# Nanobody design against a Gordonia rhizosphera nucleotidyl transferase domain protein

The target is the polymerase nucleotidyl transferase domain-containing protein from Gordonia rhizosphera.

Target sequence: MTRTNFCPATTIDGVDEAQMTVTADTTRLRGALATHADEVAEALSAAGVVHAHLFGSVARGDASADSDIDIYVVFSDTTPGRILMTTGGLTERLRRITNVRVDVVDETLGDPRVLETARKDLIPLESILT

Starting nanobody: QVQLQESGGGLVQPGGSLRLSCAASGDVSNAKAMGWYRQSPGKQRELVATIAKSGRTIHVYSVKGRFTISRENAKNAWYLQMNSLKPEDTGVYYCHASFGLRTQSWGQGTQVTVSS

A model of the two together, with the target as the first chain:
């Protein structure tokens, strides 16, 4: 008698009880930030970021090999045009510092649907960078 | 060291209004941003609104048109006027000041409960 075990992949939404700890890719991606903590903090501060949070799969703990680091930022004082340029420059600088894919979103120009989802998963970036 | 204290929370019916106040004990003239965050049970603390030194404000999408952040520099205070309150606005509201990414000050929190 042969048992055929058809186990579906672990879902990303976190309802699978087997997903009780963070994945190895989550640890790797959080580690990319922590290893370069001073440079990441400098890049964020130089861009005028006053609050920053992780969101998405890295914040939930269910990141995979293809996951990006997703960062939600709040800027101190700026205009929409400057936010667009600053966010792009910050994204590129963070990708170079960490050597992984990084996406940066902000409250002003971000897609409301992305921001609504992001708010469910936030963890303070400062907790990773200390 | 800046200490922040919220007031003005409470129980209110849907559609009602509340005004939160934050008083700072210390110099916040160097703060880069002042604001309000909230935390619902079982969820992470989330941004509600911020106000920059210039007076420019940011309100998150879910509160735009209903909530208004303001500040009064002479009193070392900022406020959150909350109108048309909904049950999903229920949570603990924290006032906040940022002096830079690694230098944040938080209040103790004030409970806002919107229910009939």
């Amino acid at each position: 008698m042969t048992r055929t075990n058809f186990c579906p992949a672990t879902t990303i939404d976190g309802v699978d009880e087997a997903q009780m700890t963070v994945t190895a890719d989550t640890t790797r991606l959080r580690g990319a930030l922590a290893t370069h903590a001073d440079e990441v903090a400098e890049a964020l501060s130089a861009a005028g970021v006053v609050h920053a949070h992780l969101f998405g799969s890295v914040a939930r703990g269910d990141a995979s090999a293809d996951s990006d680091i997703d960062i939600y930022v709040v800027f101190s004082d700026t205009t929409p045009g400057r936010i667009l340029m600053t966010t792009g420059g910050l994204t590129e600088r963070l990708r170079r510092i960490t050597n992984v894919r990084v996406d940066v979103v902000d409250e002003t120009l971000g897609d409301p649907r992305v921001l609504e989802t992001a708010r469910k998963d936030l963890i303070p970036l400062e907790s990773i960078l200390t | 060291q800046v200490q922040l204290q919220e007031s003005g929370g409470g129980l209110v019916q849907p559609g009602g209004s509340l005004r939160l106040s934050c008083a700072a004990s210390g110099d916040v003239s160097n703060a880069k941003a002042m604001g309000w965050y909230r935390q619902s049970p079982g969820k992470q603390r989330e941004l509600v609104a911020t106000i920059a030194k210039s007076g420019r404000t940011i309100h998150v999408y879910s509160v735009k048109g209903r909530f208004t952040i303001s500040r009064e520099n002479a009193k070392n205070a900022w406020y959150l006027q909350m109108n048309s309150l909904k049950p999903e606005d229920t949570g603990v509201y924290y006032c906040h000041a940022s002096f830079g990414l690694r230098t944040q000050s938080w209040g103790q929190g004030t409970q806002v409960t919107v229910s009939s």

Every structure and every verdict on binding here comes from a computed model of the interface, not from a measurement.

1. The starting nanobody, our first template, receives Ala52→Leu and Arg56→Ala in CDR2, and the candidate is predicted to bind worse. Binder Arg56 forms a salt bridge with target Asp77 and a hydrogen bond to the Thr78 backbone, whereas alanine only grazes Thr78. The leucine at 52 meets target Ser76 instead of Asp77, the pose shifts, and binder Ser54 loses its hydrogen bond to Asp77. A looser hold on this target loop is the likely cost, though either replacement could be responsible. Neither is kept.

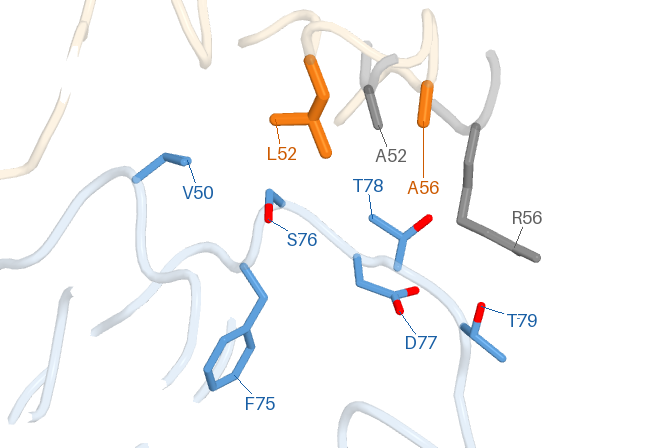
Ala52→Leu and Arg56→Ala near target Ser76, Asp77 and Thr78, with old side chains in gray, new ones in orange and target residues in blue. Only one of the repeated predictions is pictured each time, with dashes for its possible hydrogen bonds; only those that persist from model to model count as bonds in the text.

2. With Leu101→Phe and Gln104→Val in CDR3, the nanobody is predicted to bind far better. Binder Leu101 rests against target Ala41, Leu44 and His51. Phenylalanine leaves His51 but keeps the others, reaches Ser45, Val49, Ala52, Leu125 and Glu126, and hydrogen bonds to Ser45 through its backbone. Binder Val104 has no steady partner, giving up glutamine's contact with target His51 and its bond to the Val50 backbone. The ring probably fills a largely hydrophobic pocket more completely, although this pairing cannot separate the two effects. The candidate becomes the template.

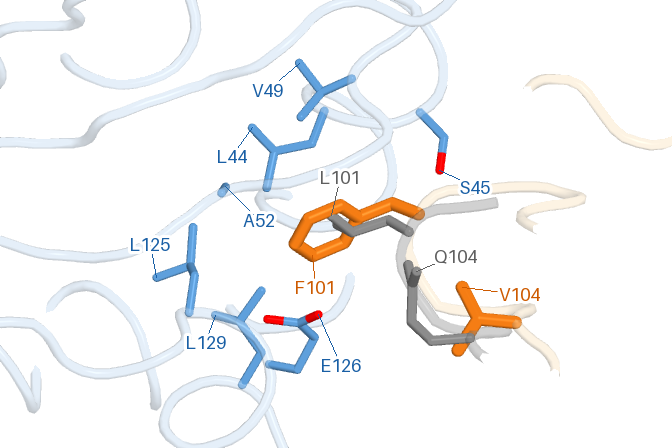
Leu101→Phe and Gln104→Val, with target Leu44, Ser45, Val49, Ala52, Leu125 and Glu126.

3. Combining Ala52→Gly in CDR2 with Ser98→Phe in CDR3 gives a candidate that is predicted to bind better. Binder Phe98 lies against target Val50, as serine does, but offers it much more nonpolar surface. Glycine only brushes target Ser76 and Asp77, while the backbone of neighbouring binder Lys53 gains a hydrogen bond to Asp77. Binder Arg56 trades its salt bridge with Asp77 for simple contact, and Phe101 loses target Ala41 and the bond to Ser45. Better cover for Val50, a closer approach by the CDR2 backbone, or both may outweigh those losses. Both replacements are carried forward.

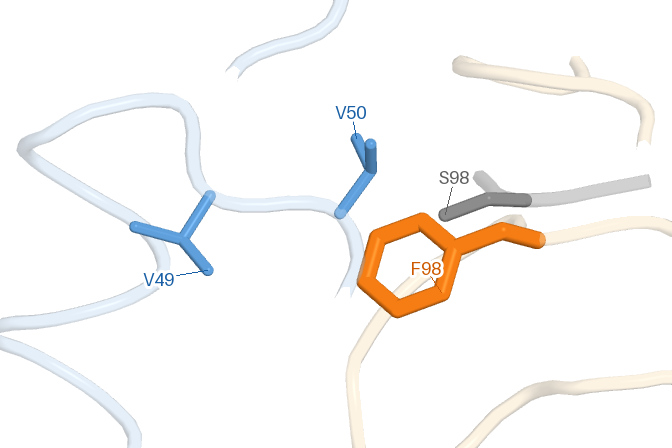
Ser98→Phe beside target Val49 and Val50.

4. The single replacement Phe101→Ala is predicted to bind far worse. In the template the ring touches target Leu44, Val49 and Ala52, while alanine reaches only the helix residues Ala41 and Leu44. Farther away, binder Gln44 parts from target Leu122 and binder Ile58 from target Glu107. Since nothing else is replaced, the loss traces to position 101, where a methyl group presumably leaves the pocket mostly empty. Phe101 stays.

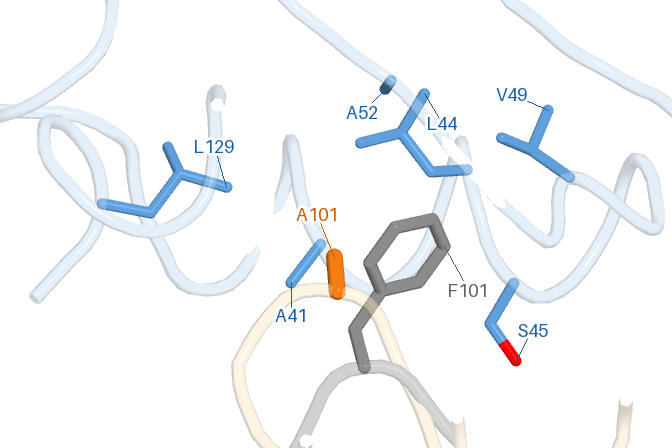
Phe101→Ala among target Ala41, Leu44, Val49 and Ala52.

5. A candidate carrying Phe98→Tyr and Phe101→Met is predicted to bind far worse. Binder Tyr98 keeps target Val50 and adds contact with Val49, including a hydrogen bond to its backbone. Binder Met101, like alanine before it, touches target Ala41 and Leu44 but misses Val49 and Ala52. The resemblance suggests that a flexible chain is a poor substitute for the ring, although the tyrosine may also cost something despite its new bond. The template is unchanged.

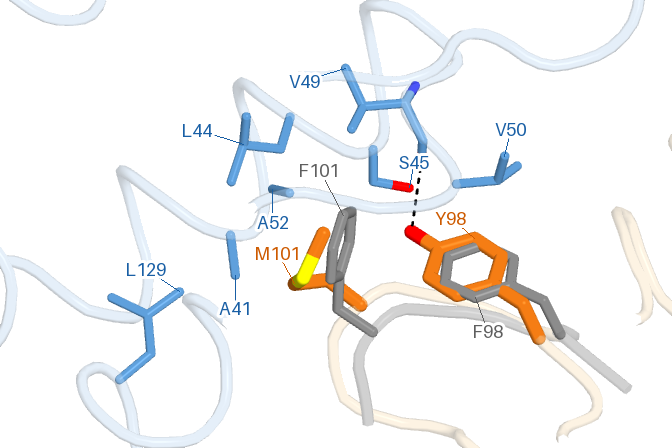
Phe98→Tyr and Phe101→Met, with target Ala41, Leu44, Val49, Val50 and Ala52.

6. After Gly52→Asn alone, the nanobody is predicted to bind worse. Asparagine makes a hydrogen bond to the backbone of target Ser76, which glycine hardly reaches. However, target Asp77 loses its bonds to the backbone of binder Lys53 and to both backbone and side chain of Ser54. A side chain of this size seems to keep the CDR2 turn from closing around the aspartate, so the template retains glycine.

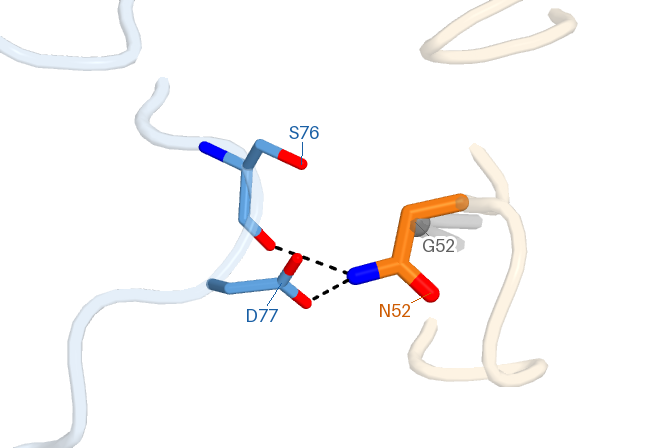
Gly52→Asn next to target Ser76 and Asp77.

7. Ile58→Leu in CDR2 comes with Phe98→Ala, and the result is predicted to bind far worse. Binder Ile58 spans target Val74 and Glu107, but leucine, which branches farther from the backbone, keeps only Glu107. Ala98 still meets target Val50, with much less surface to offer. Binder Arg56 also slips off target Asp77 and Thr79, and the binder Tyr61 backbone loses its bond to Glu107. Extra contacts at binder Phe101 do not compensate. Poorer packing at either replaced site could explain this, and both replacements are dropped.

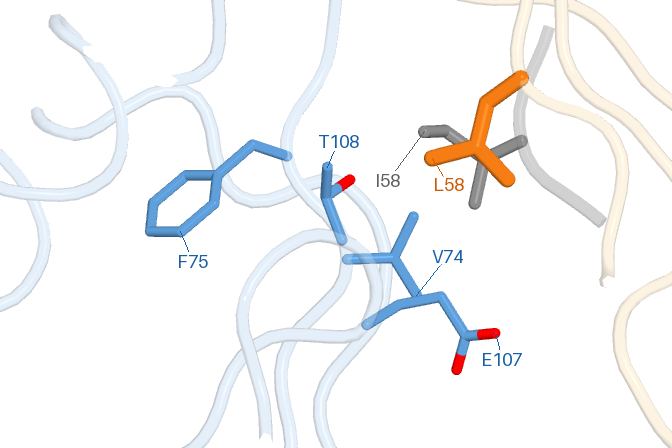
Ile58→Leu with target Val74, Phe75, Glu107 and Thr108.

8. The pair Lys53→Tyr and Phe98→Val is predicted to bind far worse. Binder position 53 bonds to target Asp77 through its backbone, and tyrosine preserves that. Valine stays against target Val50, binder His96 and Phe101 gain contacts, and binder Tyr61 again loses its bond to target Glu107. These changes hardly account for so large a drop. Losing the broad ring at 98 is a plausible cause, shared with the previous candidate, but an effect of Tyr53 cannot be excluded. The template stands.

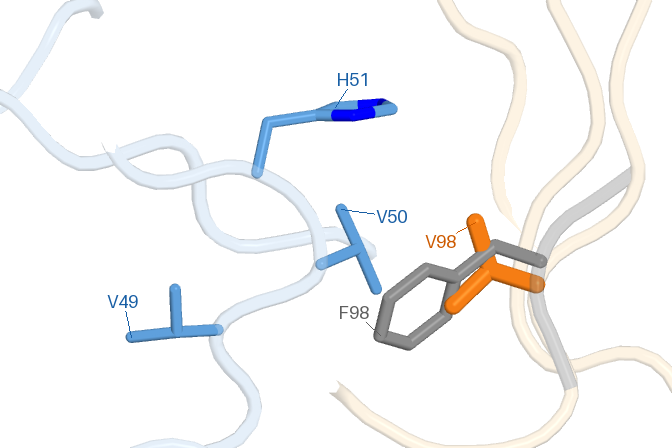
Phe98→Val alongside target Val49, Val50 and His51.

9. With Gly55→Asp and Ile58→Asn, both in CDR2, the candidate is predicted to bind far worse. Binder Gly55 sits at the edge of target Asp77, and the aspartate replacing it finds no lasting partner. Asn58 still touches target Val74 and Glu107, though it sets a polar amide against the valine. Binder Lys53 and Ser54 lose their hydrogen bonds to Asp77, while Arg56 gains one to target Thr79. Repulsion between the aspartates, a distorted turn or the loss of hydrophobic surface at 58 could each contribute. Neither replacement is retained.

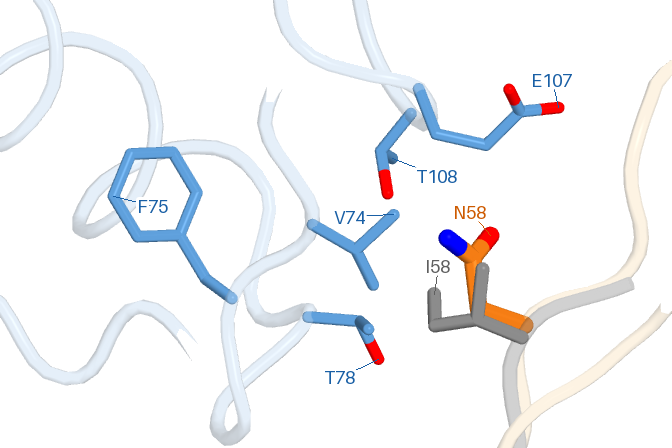
Ile58→Asn near target Val74, Thr78 and Glu107.

10. Thr103→Pro in CDR3 yields a nanobody that is predicted to bind better. Threonine has no consistent contact with the target, whereas proline leans on Thr130 at the target's C terminus. Binder Phe101 and Val104 both pick up target Glu126, although the salt bridge from binder Arg102 to target Asp38 disappears. Proline restricts the backbone, and it may hold CDR3 in a shape that suits the target's C-terminal helix. This candidate is the new template.

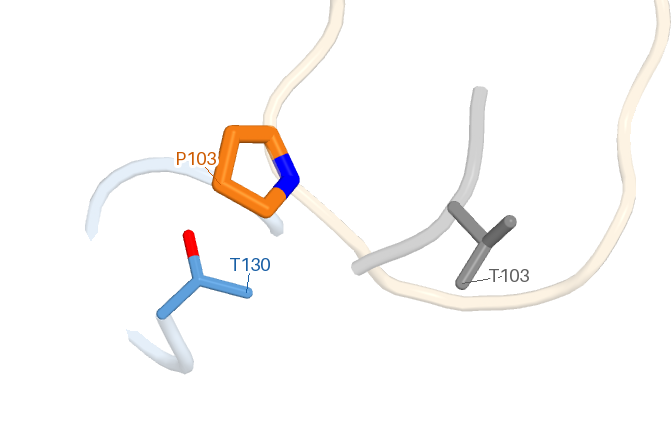
Thr103→Pro beside target Thr130, with the old binder laid onto the new pose.

11. When Phe101→Tyr accompanies Pro103→Leu, the candidate is predicted to bind far worse. Binder Tyr101 retains target Leu44, Glu126 and Leu129 but loses Val49 and Ala52, perhaps because its hydroxyl is hard to bury among nonpolar side chains. Leu103 gives up proline's contact with target Thr130, and binder Val104 comes away from Glu126. Both sites lose contacts, so the drop cannot be assigned to just one. The template keeps Phe101 and Pro103.

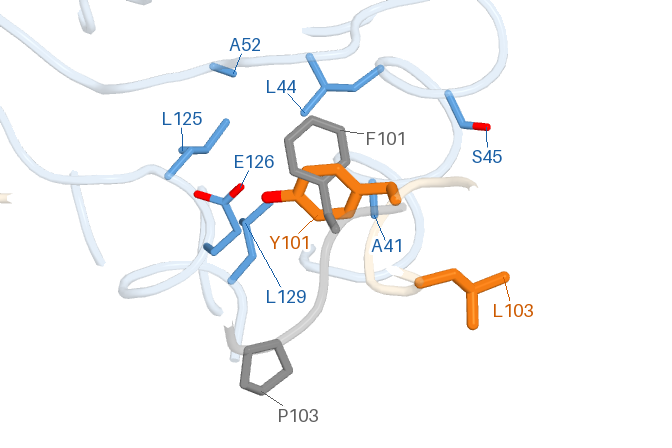
Phe101→Tyr and Pro103→Leu, with target Leu44, Ala52, Glu126 and Leu129.

12. Gly52→Leu together with Phe101→Tyr is predicted to bind far worse. The modelled complex is too uncertain for its contacts to be read. In the template, binder Gly52 lies close to target Ser76 and Asp77 and Phe101 occupies the pocket, so crowding in CDR2 and an unwelcome hydroxyl are reasonable suspects, inferred only from earlier candidates. Neither replacement goes forward.

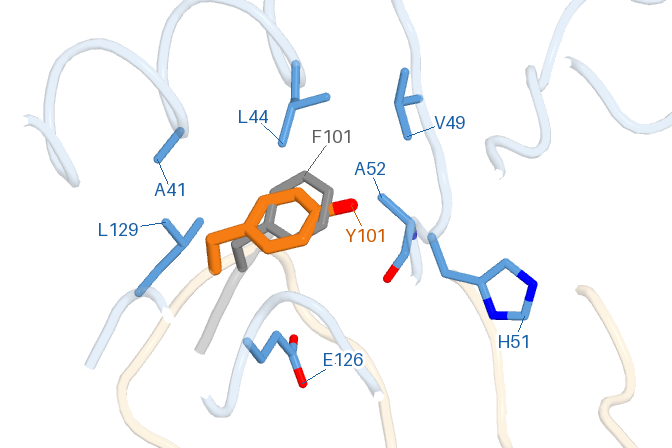
Phe101→Tyr among target Leu44, Val49, Ala52, Glu126 and Leu129.

13. Phe101→Leu restores the starting residue, and the nanobody is predicted to bind far worse. The template's ring contacts target Leu44, Val49, Ala52, Glu126 and Leu129, but with leucine no reliable arrangement of the two proteins emerges for comparison. This isolated replacement suggests that hydrophobicity alone is insufficient and that the ring's size and flat shape matter. It also supports Phe101 as a source of the gain in candidate 2. The template remains as it is.

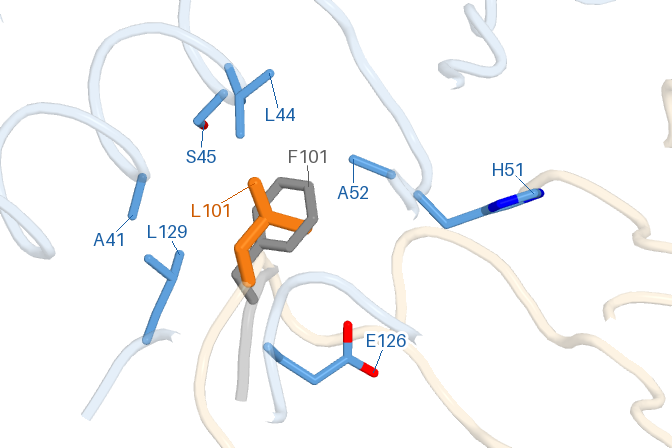
Phe101→Leu with target Ala41, Leu44, His51, Ala52 and Leu129.

14. Bearing Lys32→Arg in CDR1 and Phe98→Tyr in CDR3, this candidate is predicted to bind far worse. Binder Lys32 only skims target Ser45, Val50, Ser76 and Asp77, while arginine forms a hydrogen bond to the Ser45 backbone. Tyr98 remains on target Val50, so the contacts do not explain the result. Both candidates with Tyr98 fare badly, which hints that its hydroxyl is costly, but each carries a second replacement. The template is retained.

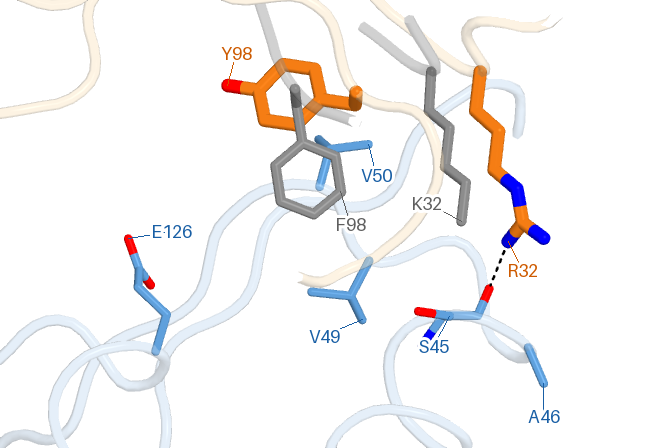
Lys32→Arg and Phe98→Tyr near target Ser45, Val49 and Val50.

15. With Ser54→Thr in CDR2, the nanobody is predicted to bind about as well as the template. Threonine sits against target Asp77 as serine does, and reproduces the hydrogen bonds from backbone and side chain. The hydroxyl is preserved, and the added methyl group appears neither to help nor to interfere. Ser54 stays in place.

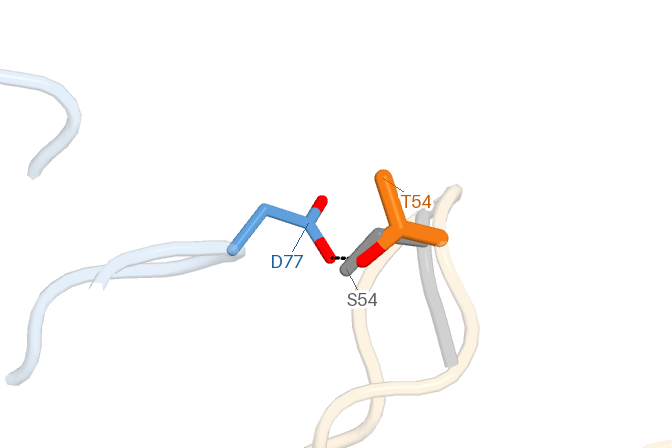
Ser54→Thr beside target Asp77.

The best design overall is candidate 10, which carries Ala52→Gly, Ser98→Phe, Leu101→Phe, Thr103→Pro and Gln104→Val. It is predicted to bind far better than the starting nanobody, and its interface is modelled with confidence.

Final nanobody: QVQLQESGGGLVQPGGSLRLSCAASGDVSNAKAMGWYRQSPGKQRELVATIGKSGRTIHVYSVKGRFTISRENAKNAWYLQMNSLKPEDTGVYYCHAFFGFRPVSWGQGTQVTVSS

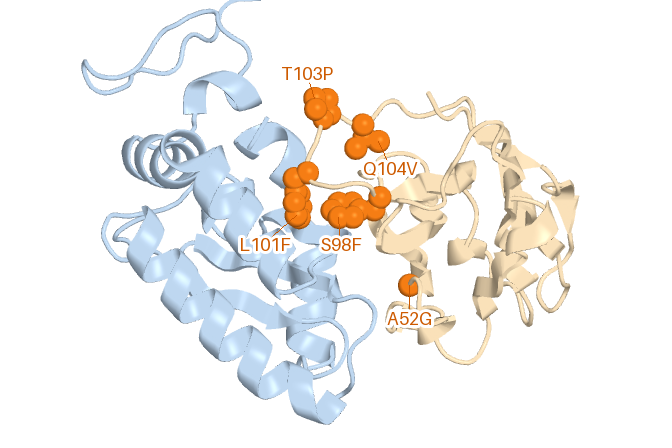
The whole final complex, with the target in pale blue, the binder in pale orange and the side chains that differ from the start as orange spheres.

Against this target, the predictions most clearly favor phenylalanine at binder position 101, in the pocket lined by target Leu44, Val49, Ala52, Glu126 and Leu129. Alanine and leucine are each predicted to bind far worse, as are the combinations containing methionine or tyrosine. Nearby, the predictions favor proline at binder 103 against target Thr130, and apparently phenylalanine at 98 over target Val50, although position 98 is never varied alone.

Around target Asp77, the models prefer a compact CDR2 turn that supplies hydrogen bonds: glycine at binder 52, the backbone of 53, and serine or threonine at 54. Binder Gly55, Arg56 along target Asp77 to Thr79, and Ile58 across target Val74 and Glu107 also look worth keeping, on the evidence of paired replacements only. The framework adds contacts that are never varied, with binder Tyr37 and Leu47 on target His51, Gln44 on target Leu122, Glu46 paired with target Arg119, and Val60 and Tyr61 at target Glu107.

The predictions argue against bulk at binder 52, against smaller or more polar substitutes for either phenylalanine, and possibly against an acidic residue near target Asp77. A new hydrogen bond is no assurance of improvement, since several candidates gain one and are still predicted to bind worse.